# Designing an antibody against a Bacillaceae HMA domain-containing protein

The target is an HMA domain-containing protein from Bacillaceae: METGVFFVKNMSNQQDADKVLNTLLDVWGIGRAEVHLENHQAVFTYDKRMASYQDFQYALIDRGYHAEPVEK

The starting antibody Fv, numbered sequentially along each chain: VH: QVQLVQSGAEVKKPGSSVKVSCKASGGTSLLPIDHWVRQAPGQGLEYLGYIRLGSGGTNYNEKFKGRVTITADKSTSTAYMELSSLRSEDTAVYYCARGNVRRSRPGLDYWGQGTMVTVSS VL: DVVMTQSPLSLPVTLGQPASISCRSSQSLVFNGNNNRLYWFQQRPGQSPRRLIYKVSELDSGVPDRFSGSGSGTDFTLKISRVEAEDVGVYYCMQAFDYQLTFGQGTKLEIK

Structure prediction before any mutation:
Amino acid sequence: METGVFFVKNMSNQQDADKVLNTLLDVWGIGRAEVHLENHQAVFTYDKRMASYQDFQYALIDRGYHAEPVEK
Amino acid sequence: QVQLVQSGAEVKKPGSSVKVSCKASGGTSLLPIDHWVRQAPGQGLEYLGYIRLGSGGTNYNEKFKGRVTITADKSTSTAYMELSSLRSEDTAVYYCARGNVRRSRPGLDYWGQGTMVTVSS
Amino acid sequence: DVVMTQSPLSLPVTLGQPASISCRSSQSLVFNGNNNRLYWFQQRPGQSPRRLIYKVSELDSGVPDRFSGSGSGTDFTLKISRVEAEDVGVYYCMQAFDYQLTFGQGTKLEIK
Repeated sequence: METGVFFVKNMSNQQDADKVLNTLLDVWGIGRAEVHLENHQAVFTYDKRMASYQDFQYALIDRGYHAEPVEK
Repeated sequence: QVQLVQSGAEVKKPGSSVKVSCKASGGTSLLPIDHWVRQAPGQGLEYLGYIRLGSGGTNYNEKFKGRVTITADKSTSTAYMELSSLRSEDTAVYYCARGNVRRSRPGLDYWGQGTMVTVSS
Repeated sequence: DVVMTQSPLSLPVTLGQPASISCRSSQSLVFNGNNNRLYWFQQRPGQSPRRLIYKVSELDSGVPDRFSGSGSGTDFTLKISRVEAEDVGVYYCMQAFDYQLTFGQGTKLEIK
């Protein structure tokens, strides 16, 4: 399992947080996901054999969310 | 709606290779996963592998590792499956299938018409 | 490798009667505590496969509501409440739990 973190600037309310969470959970290869509205972050795990973190980024962009990787 | 159109039927000799194309048109502006499945005459469905069109990442059924190569051209929304070292038991209809990134990954909600590949001496 | 086993492999049915197809996986398909990555496909004679059901029980658009899916873990069922002539074909379950997708052997539905 790999870990991904996105900063989602335009996630501004709980409805956005729920949409972001559900979007991440729908991507093939997802493990766990958590959304932290207070700091605009989505944290998730995934199976690198089934997905790359870009697939999660594209899924969020398709739903109208600006998801940028958080550098370590 | 997505339409998947595959290349035409092929007749091949044992030991040669075949490359089947799958072009998507209509509602697929995103970078979907392109899957390949085959069906020998009178037999069930057998999975070959996939490509993620965005990253170019591939994964192959272990049975076909070393003989199958899946590639894509994003500019034309086309994926390709190449099977090498053909044998008579590779005679089958080869399908591409893709899924919508939004809801049903890996999906397989859209299927091509199939490409008959006949391997004979 | 996840093995998918269907039963029966041949299913003759009288028009208007119910049909039931079983699919069993060699390991649990539970994802995130409640979702099962189990799909059903229909292949009519001479046609490409068509997805009927995703996530065990969710009907695809345009699929008649006489089709239903159920099950959890390792045991799954496709049901047709009243078989019609257009339902003739082969039905496949497929798991998407692992990156190497696998299909059941197929169940051939025929009108007797």

Every structure and binding outcome here is a computed prediction, and none comes from an experiment.

## The VH loops

What do VH Arg52Tyr and Ser55Tyr, both in CDR-H2, do for a starting design whose position on the target is too uncertain to assign contacts?

The variant comes out about level in the prediction, so the starting design remains the parent. It still has no reliable placement, which leaves no contacts to interpret.

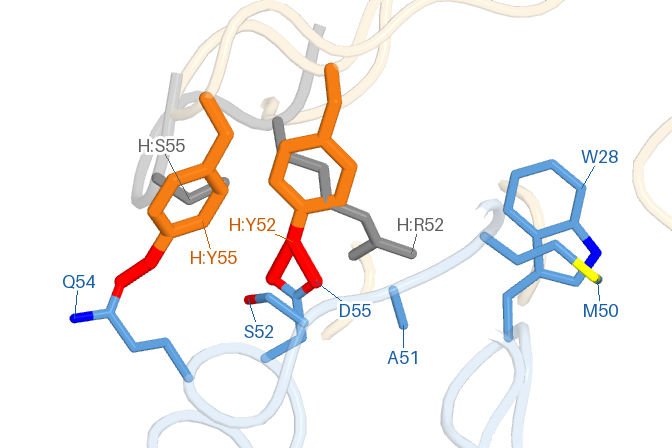
VH Arg52Tyr and Ser55Tyr near target Met50 and Asp55, with old side chains gray, new ones orange and target residues blue. The close-ups each come from a single predicted structure, whose polar contacts are dashed; the description keeps to bonds found in a majority of the models.

What happens when CDR-H3, likewise without assignable contacts, takes VH Val101Ile, Arg102Leu, Arg103Leu and Arg105Glu?

This variant comes out ahead and becomes the parent. A defined complex appears: VH Ile101 rests against target Val27 and Asp55, VH Leu102 against Asp26 and Val27, and VH Leu103 against Asp26. VH Ile101 and Leu103 also form backbone-to-backbone hydrogen bonds with target Trp28 and Asp26, respectively, while VH Glu105 makes no lasting contact. A less positive, more hydrophobic loop may settle more easily here, though no single change can take the credit.

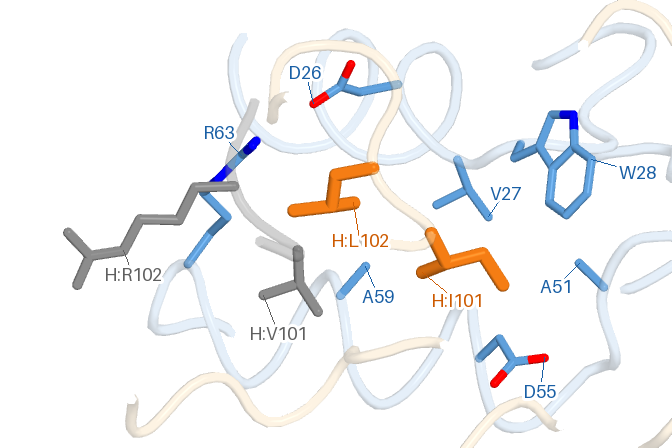
VH Arg102Leu and Val101Ile, with the binders superposed, near target Asp26, Val27 and Trp28.

## CDR-L3 together with the VH loops

VH Ser104 hydrogen-bonds to target Asp26, and VL Tyr99 lies against target Arg49 and Met50. How do VH Ser104Ala and VL Tyr99Arg fare?

They fall behind in the prediction and are dropped. The antibody no longer has a dependable placement. Alanine lacks serine's hydroxyl, and arginine would bring positive charge near target Arg49, so either could contribute.

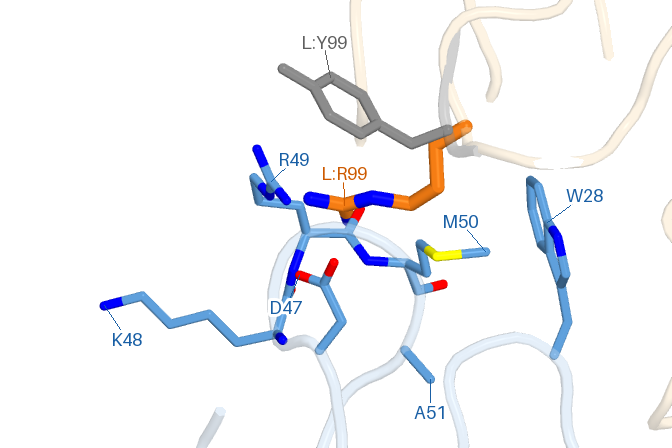
VL Tyr99Arg, overlaid on the parent complex, near target Arg49 and Met50.

What about VH Ile101Pro with VL Tyr99Trp? The isoleucine touches target Val27 and Asp55 and bonds to the Trp28 backbone, while the tyrosine covers target Arg49 and Met50.

The variant comes out behind, and the parent stays. Its position on the target is unresolved. Proline restricts the backbone and has no amide hydrogen to donate, which may disturb CDR-H3, and tryptophan may fit poorly in the tyrosine's space.

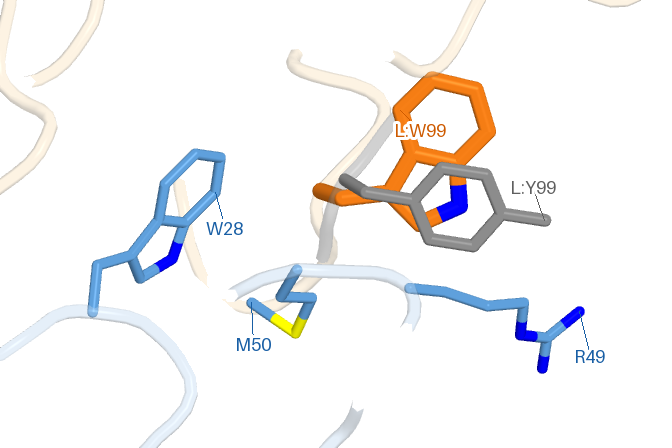
VL Tyr99Trp beside target Trp28, Arg49 and Met50.

What follows from VH Ser55Met and Leu102Ile with VL Tyr99Gly and Leu101Ile? In the parent, VH Ser55 hydrogen-bonds to target Asp55, VH Leu102 touches Asp26 and Val27, VL Tyr99 touches Arg49 and Met50, and VL Leu101 touches Trp28.

The prediction puts this set behind, and it is discarded. No clear complex emerges. Losing a hydroxyl, removing a ring and shifting the branch points of the leucines are all plausible costs, but they cannot be separated.

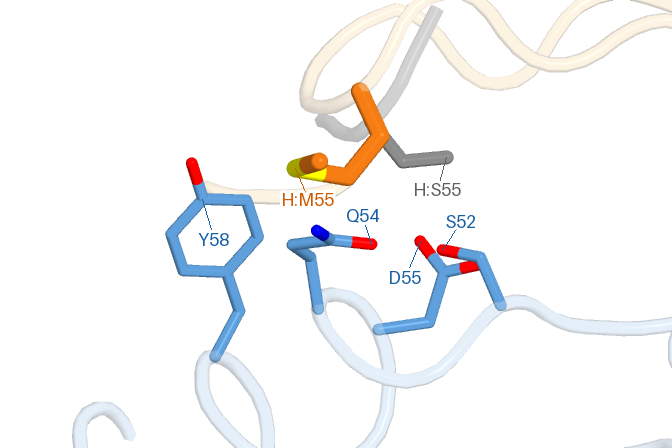
VH Ser55Met, overlaid on the parent complex, near target Asp55 and Tyr58.

VH Arg52 forms a salt bridge with target Asp55, packs against it and Ala51, and hydrogen-bonds to the Met50 backbone. What if VH Arg52Gly joins VH Leu103Asn, at the contact with target Asp26, and VL Tyr99Ala, at the contact with target Arg49 and Met50?

The parent stays, as the variant comes out behind. Its placement is uncertain. Glycine can supply none of arginine's side-chain interactions, a likely cost, although the other changes may share responsibility.

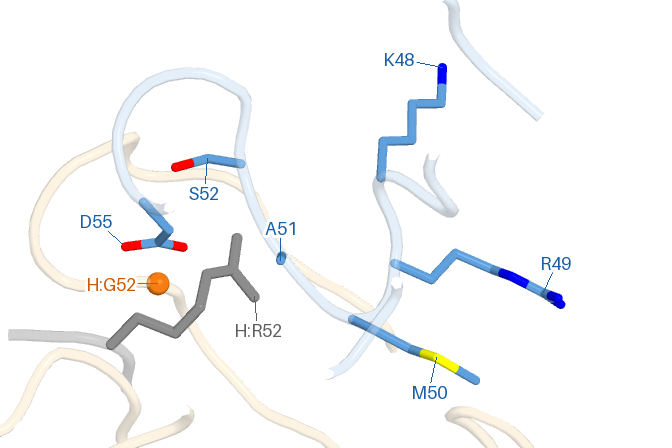
VH Arg52Gly near target Met50, Ala51 and Asp55.

## CDR-H2 and the surrounding loops

How does the design respond to VH Arg52Trp and Gly54Tyr? The arginine engages target Met50, Ala51 and Asp55, while the glycine only grazes target Tyr58.

It comes out behind, and neither change is kept. VH Trp52 retains the bond to the target Met50 backbone and packs against Val27, Ala51 and Asp55, and VH Tyr54 meets target Tyr58. VH Tyr50 also gains contact with target Met50, and VH Leu102 with Asp62. The salt bridge is gone, but the contacts do not settle why the added packing fails to help. The two bulky rings may strain the loop.

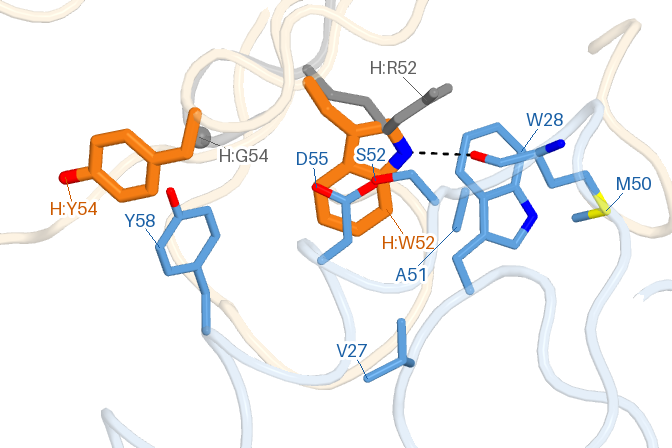
VH Arg52Trp and Gly54Tyr near target Met50, Asp55 and Tyr58.

Suppose the same salt-bridging arginine undergoes VH Arg52Tyr, alongside VH Thr58Lys at a position with no stable target contact. Where does that land?

Ahead in the prediction, making this the new parent. VH Tyr52 bonds to the target Met50 backbone and packs against Met50, Ala51 and Asp55, while VH Lys58 finds no steady partner. VH Tyr50 gains packing with target Met50 and VH Leu102 with Arg63, as VH Leu103 loses its packing with Asp26. The salt bridge therefore seems dispensable here. Tyrosine may fit the site well, or lysine may help indirectly by replacing the lost charge.

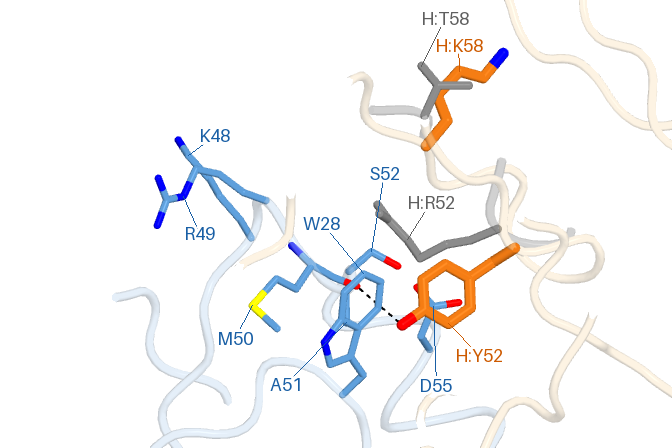
VH Arg52Tyr and Thr58Lys near target Met50, Ala51 and Asp55.

VH Leu30 brushes target Asp62, VL Asn32 hydrogen-bonds to the target Gly31 backbone, and VL Tyr99 rests on target Arg49 and Met50. What do VH Leu30Phe, VL Asn32Tyr and VL Tyr99His bring?

The variant comes out far behind and is set aside. VH Phe30 packs against target Tyr58 and Asp62, but VL Tyr32 meets Gly31 without the hydrogen bond, and VL His99 only skims Trp28, Arg49 and Met50. Hydrogen bonds from VH Ser55 to target Asp55 and from VH Asn59 to the Arg49 backbone also vanish, as does VH Leu102's contact with Arg63. The new packing probably cannot offset such widespread losses.

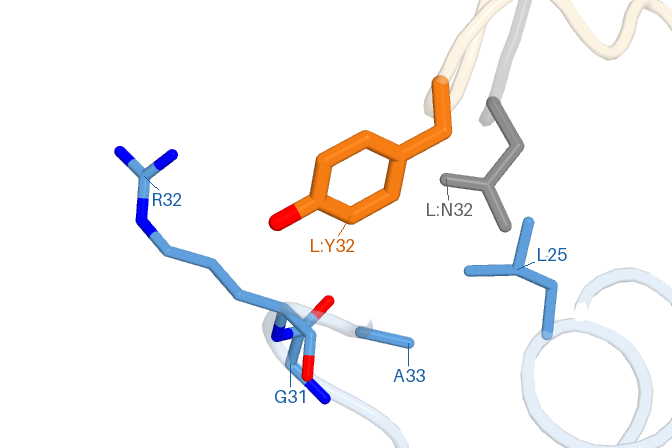
VL Asn32Tyr, with the binders superposed, near target Gly31 and Arg32.

How do VH Tyr52Arg, VH Gly57Thr and VL Asp98Ser compare with the parent? There the tyrosine engages target Met50, Ala51 and Asp55, the glycine has no regular contact, and the aspartate lightly touches target Trp28, Arg49 and Met50.

The prediction places them ahead, and all three carry forward. VH Arg52 regains its salt bridge with target Asp55 and bonds to the backbones of Trp28 and Met50. VH Thr57 packs against target Ala51, while VL Ser98 remains peripheral. Richer polar bonding and a small added packing surface may explain the gain, but this does not isolate arginine as better than tyrosine.

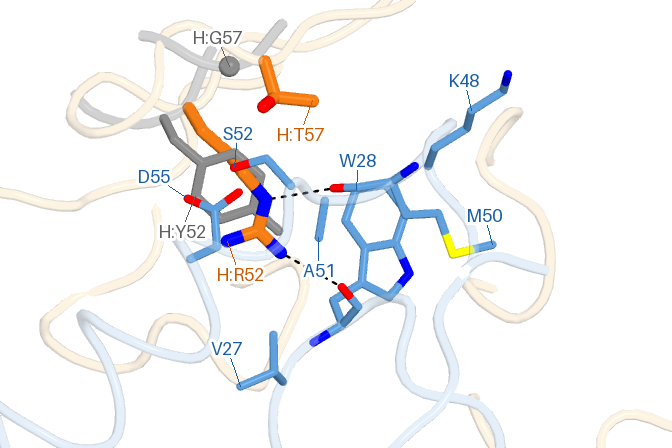
VH Tyr52Arg and Gly57Thr near target Trp28, Met50, Ala51 and Asp55.

## Around target Asp26, Trp28 and Arg49

VL Arg37 lightly touches target Trp28 and Ile30, and VL Ser98 grazes target Trp28 and Met50. What is the effect of VL Arg37Leu and Ser98Asp?

Variant and parent come out roughly even, so the parent stands. VL Leu37 makes no lasting contact, and VL Asp98 forms a salt bridge with target Arg49. CDR-H3 gains contacts with target Asp26, but VH Pro106 loses its packing against Trp28 and VL Tyr99 against Met50. The gains and losses may cancel.

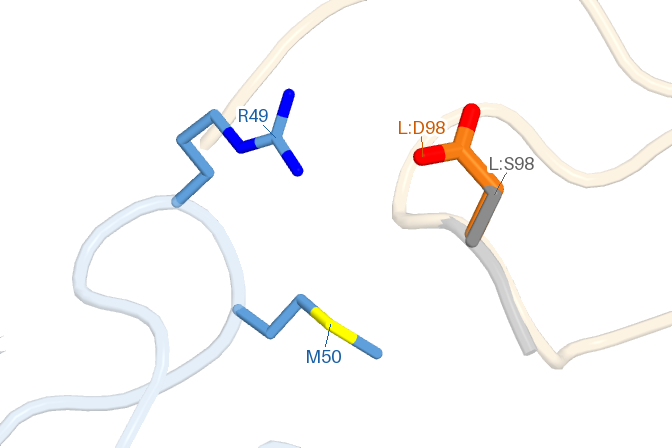
VL Ser98Asp beside target Arg49 and Met50.

What comes of VH Ser29Ile and Leu103Ile? The serine, in CDR-H1, has no steady target contact, while the leucine now packs against target Ala59 and shares a backbone hydrogen bond with Trp28.

This pair comes out ahead in the prediction and is adopted. Yet VH Ile29 has no stable contact either, and VH Ile103 only brushes target Asp26. The contacts do not explain the gain, though an effect on loop shape is possible.

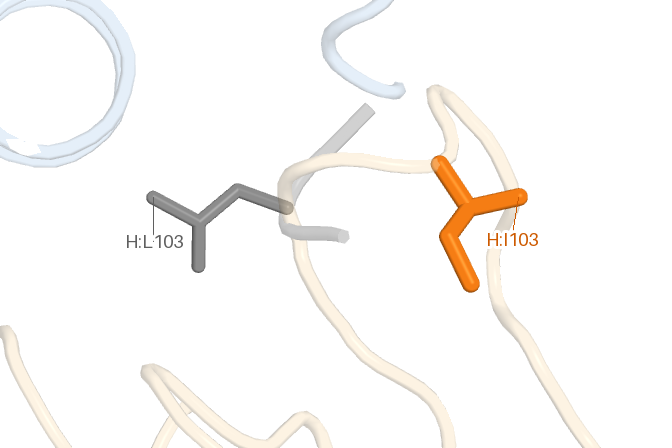
VH Leu103Ile, with the binders superposed and no target residue near enough to draw.

VH Thr57 touches target Ala51 and hydrogen-bonds to Ser52, VL Arg37 skims target Leu25 through Ile30, and VL Ser98 grazes target Trp28 and Met50. How do VH Thr57Tyr, VL Arg37Leu and VL Ser98Arg fare together?

They land far behind, leaving the parent in place. VH Tyr57 spreads across target Lys48 through Ser52, trading the Ser52 hydrogen bond for one to the Lys48 backbone. VL Leu37 loses touch with the target, and VL Arg98 sits near the like-charged target Arg49. Despite new VH contacts elsewhere, VH Pro106 no longer packs against target Trp28, VL Asn32 loses its bond to Gly31, and VL Lys55 loses its salt bridge with Asp26. Repulsion or the bulky tyrosine is the likelier cause, since VL Arg37Leu also appears in a variant that draws level.

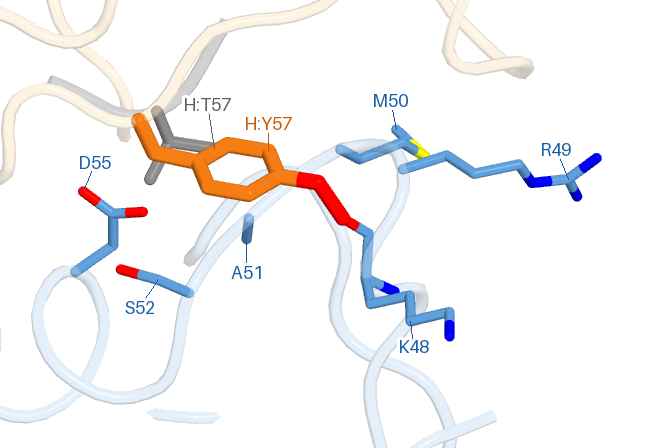
VH Thr57Tyr near target Lys48, Arg49, Met50, Ala51 and Ser52.

What happens with VH Thr28Asn, VL Ala96Leu and VL Tyr99Ala? The threonine has no regular contact, the alanine's backbone hydrogen-bonds to target Trp28, and the tyrosine lies against target Arg49 and Met50.

The prediction is close to a tie, and the parent is retained. VH Asn28 finds no steady partner, VL Leu96 keeps the backbone bond, and VL Ala99 still touches target Met50. Among other shifts, VH Arg52 and Ile101 gain interactions with target Trp28 as VH Pro106 loses its own. Such rearrangement may compensate for the missing ring, so the earlier setbacks cannot simply be blamed on losing VL Tyr99.

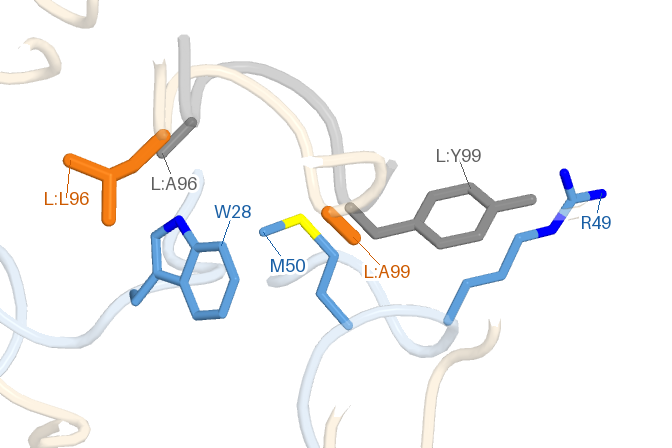
VL Tyr99Ala and Ala96Leu near target Trp28, Arg49 and Met50.

VH Ile103 just reaches target Asp26, and VL Ala96 bonds through its backbone to target Trp28. Where do VH Ile103Leu and VL Ala96Leu leave the design?

The variant comes out behind and is not kept. VH Leu103 bonds to the target Asp26 backbone and packs against Trp28, and VL Leu96 preserves its bond. However, VH Pro106 loses its packing with target Trp28, and VL Lys55 its salt bridge with Asp26. Together these losses may outweigh the gains.

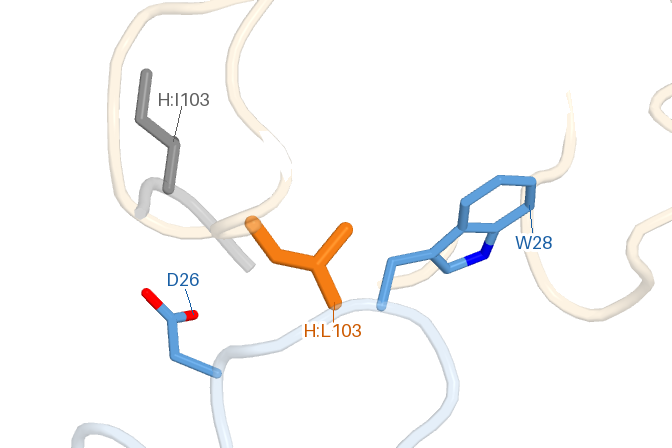
VH Ile103Leu near target Asp26 and Trp28.

## The whole interface

The best design carries VH Ser29Ile, Gly57Thr, Thr58Lys, Val101Ile, Arg102Leu, Arg103Ile and Arg105Glu, plus VL Asp98Ser. It comes out far ahead of the start in the prediction, with a confidently modelled interface.

Its sequence is: VH: QVQLVQSGAEVKKPGSSVKVSCKASGGTILLPIDHWVRQAPGQGLEYLGYIRLGSGTKNYNEKFKGRVTITADKSTSTAYMELSSLRSEDTAVYYCARGNILISEPGLDYWGQGTMVTVSS VL: DVVMTQSPLSLPVTLGQPASISCRSSQSLVFNGNNNRLYWFQQRPGQSPRRLIYKVSELDSGVPDRFSGSGSGTDFTLKISRVEAEDVGVYYCMQAFSYQLTFGQGTKLEIK

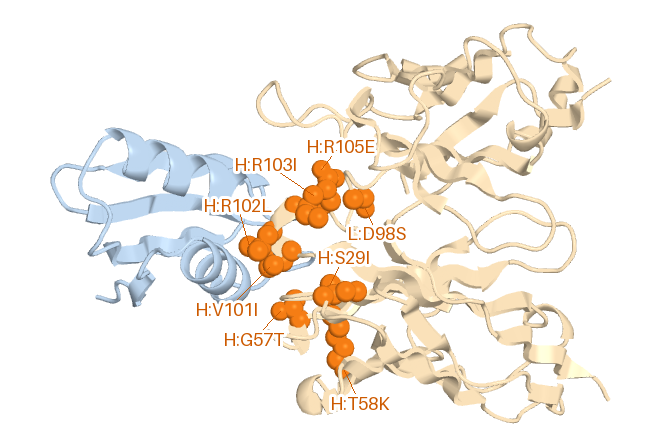
The final complex, with the target pale blue, the antibody pale orange and side chains that differ from the start as orange spheres.

The predictions favor surrounding target Trp28 with rings and nonpolar side chains: VH His35, Tyr50 and Pro106, and VL Leu101, with a backbone hydrogen bond from VL Ala96. VH Tyr50 and VL Tyr99 cover target Met50, though the latter ring appears replaceable in at least one setting.

In CDR-H2, they favor a side chain at VH 52 that both packs and bonds to the target Met50 backbone. Arginine and tyrosine each appear in improved designs, and arginine adds a salt bridge with target Asp55. Compact polar residues suit the neighboring sites, with VH Ser55, Thr57 and Asn59 bonding to target Asp55, Ser52 and the Arg49 backbone, respectively.

In CDR-H3, they favor aliphatic residues at VH 101 to 103 over the arginine-rich starting loop. In VL, they favor keeping Asn32's hydrogen bond to target Gly31 and Lys55's salt bridge with target Asp26.

The predictions argue against stripping VH 52 to glycine, crowding VH 54 or 57 with large rings, and placing positive charge near target Arg49, although each warning rests on changes made in combination. Added contact is a poor guide to predicted binding when it displaces existing hydrogen bonds and packing.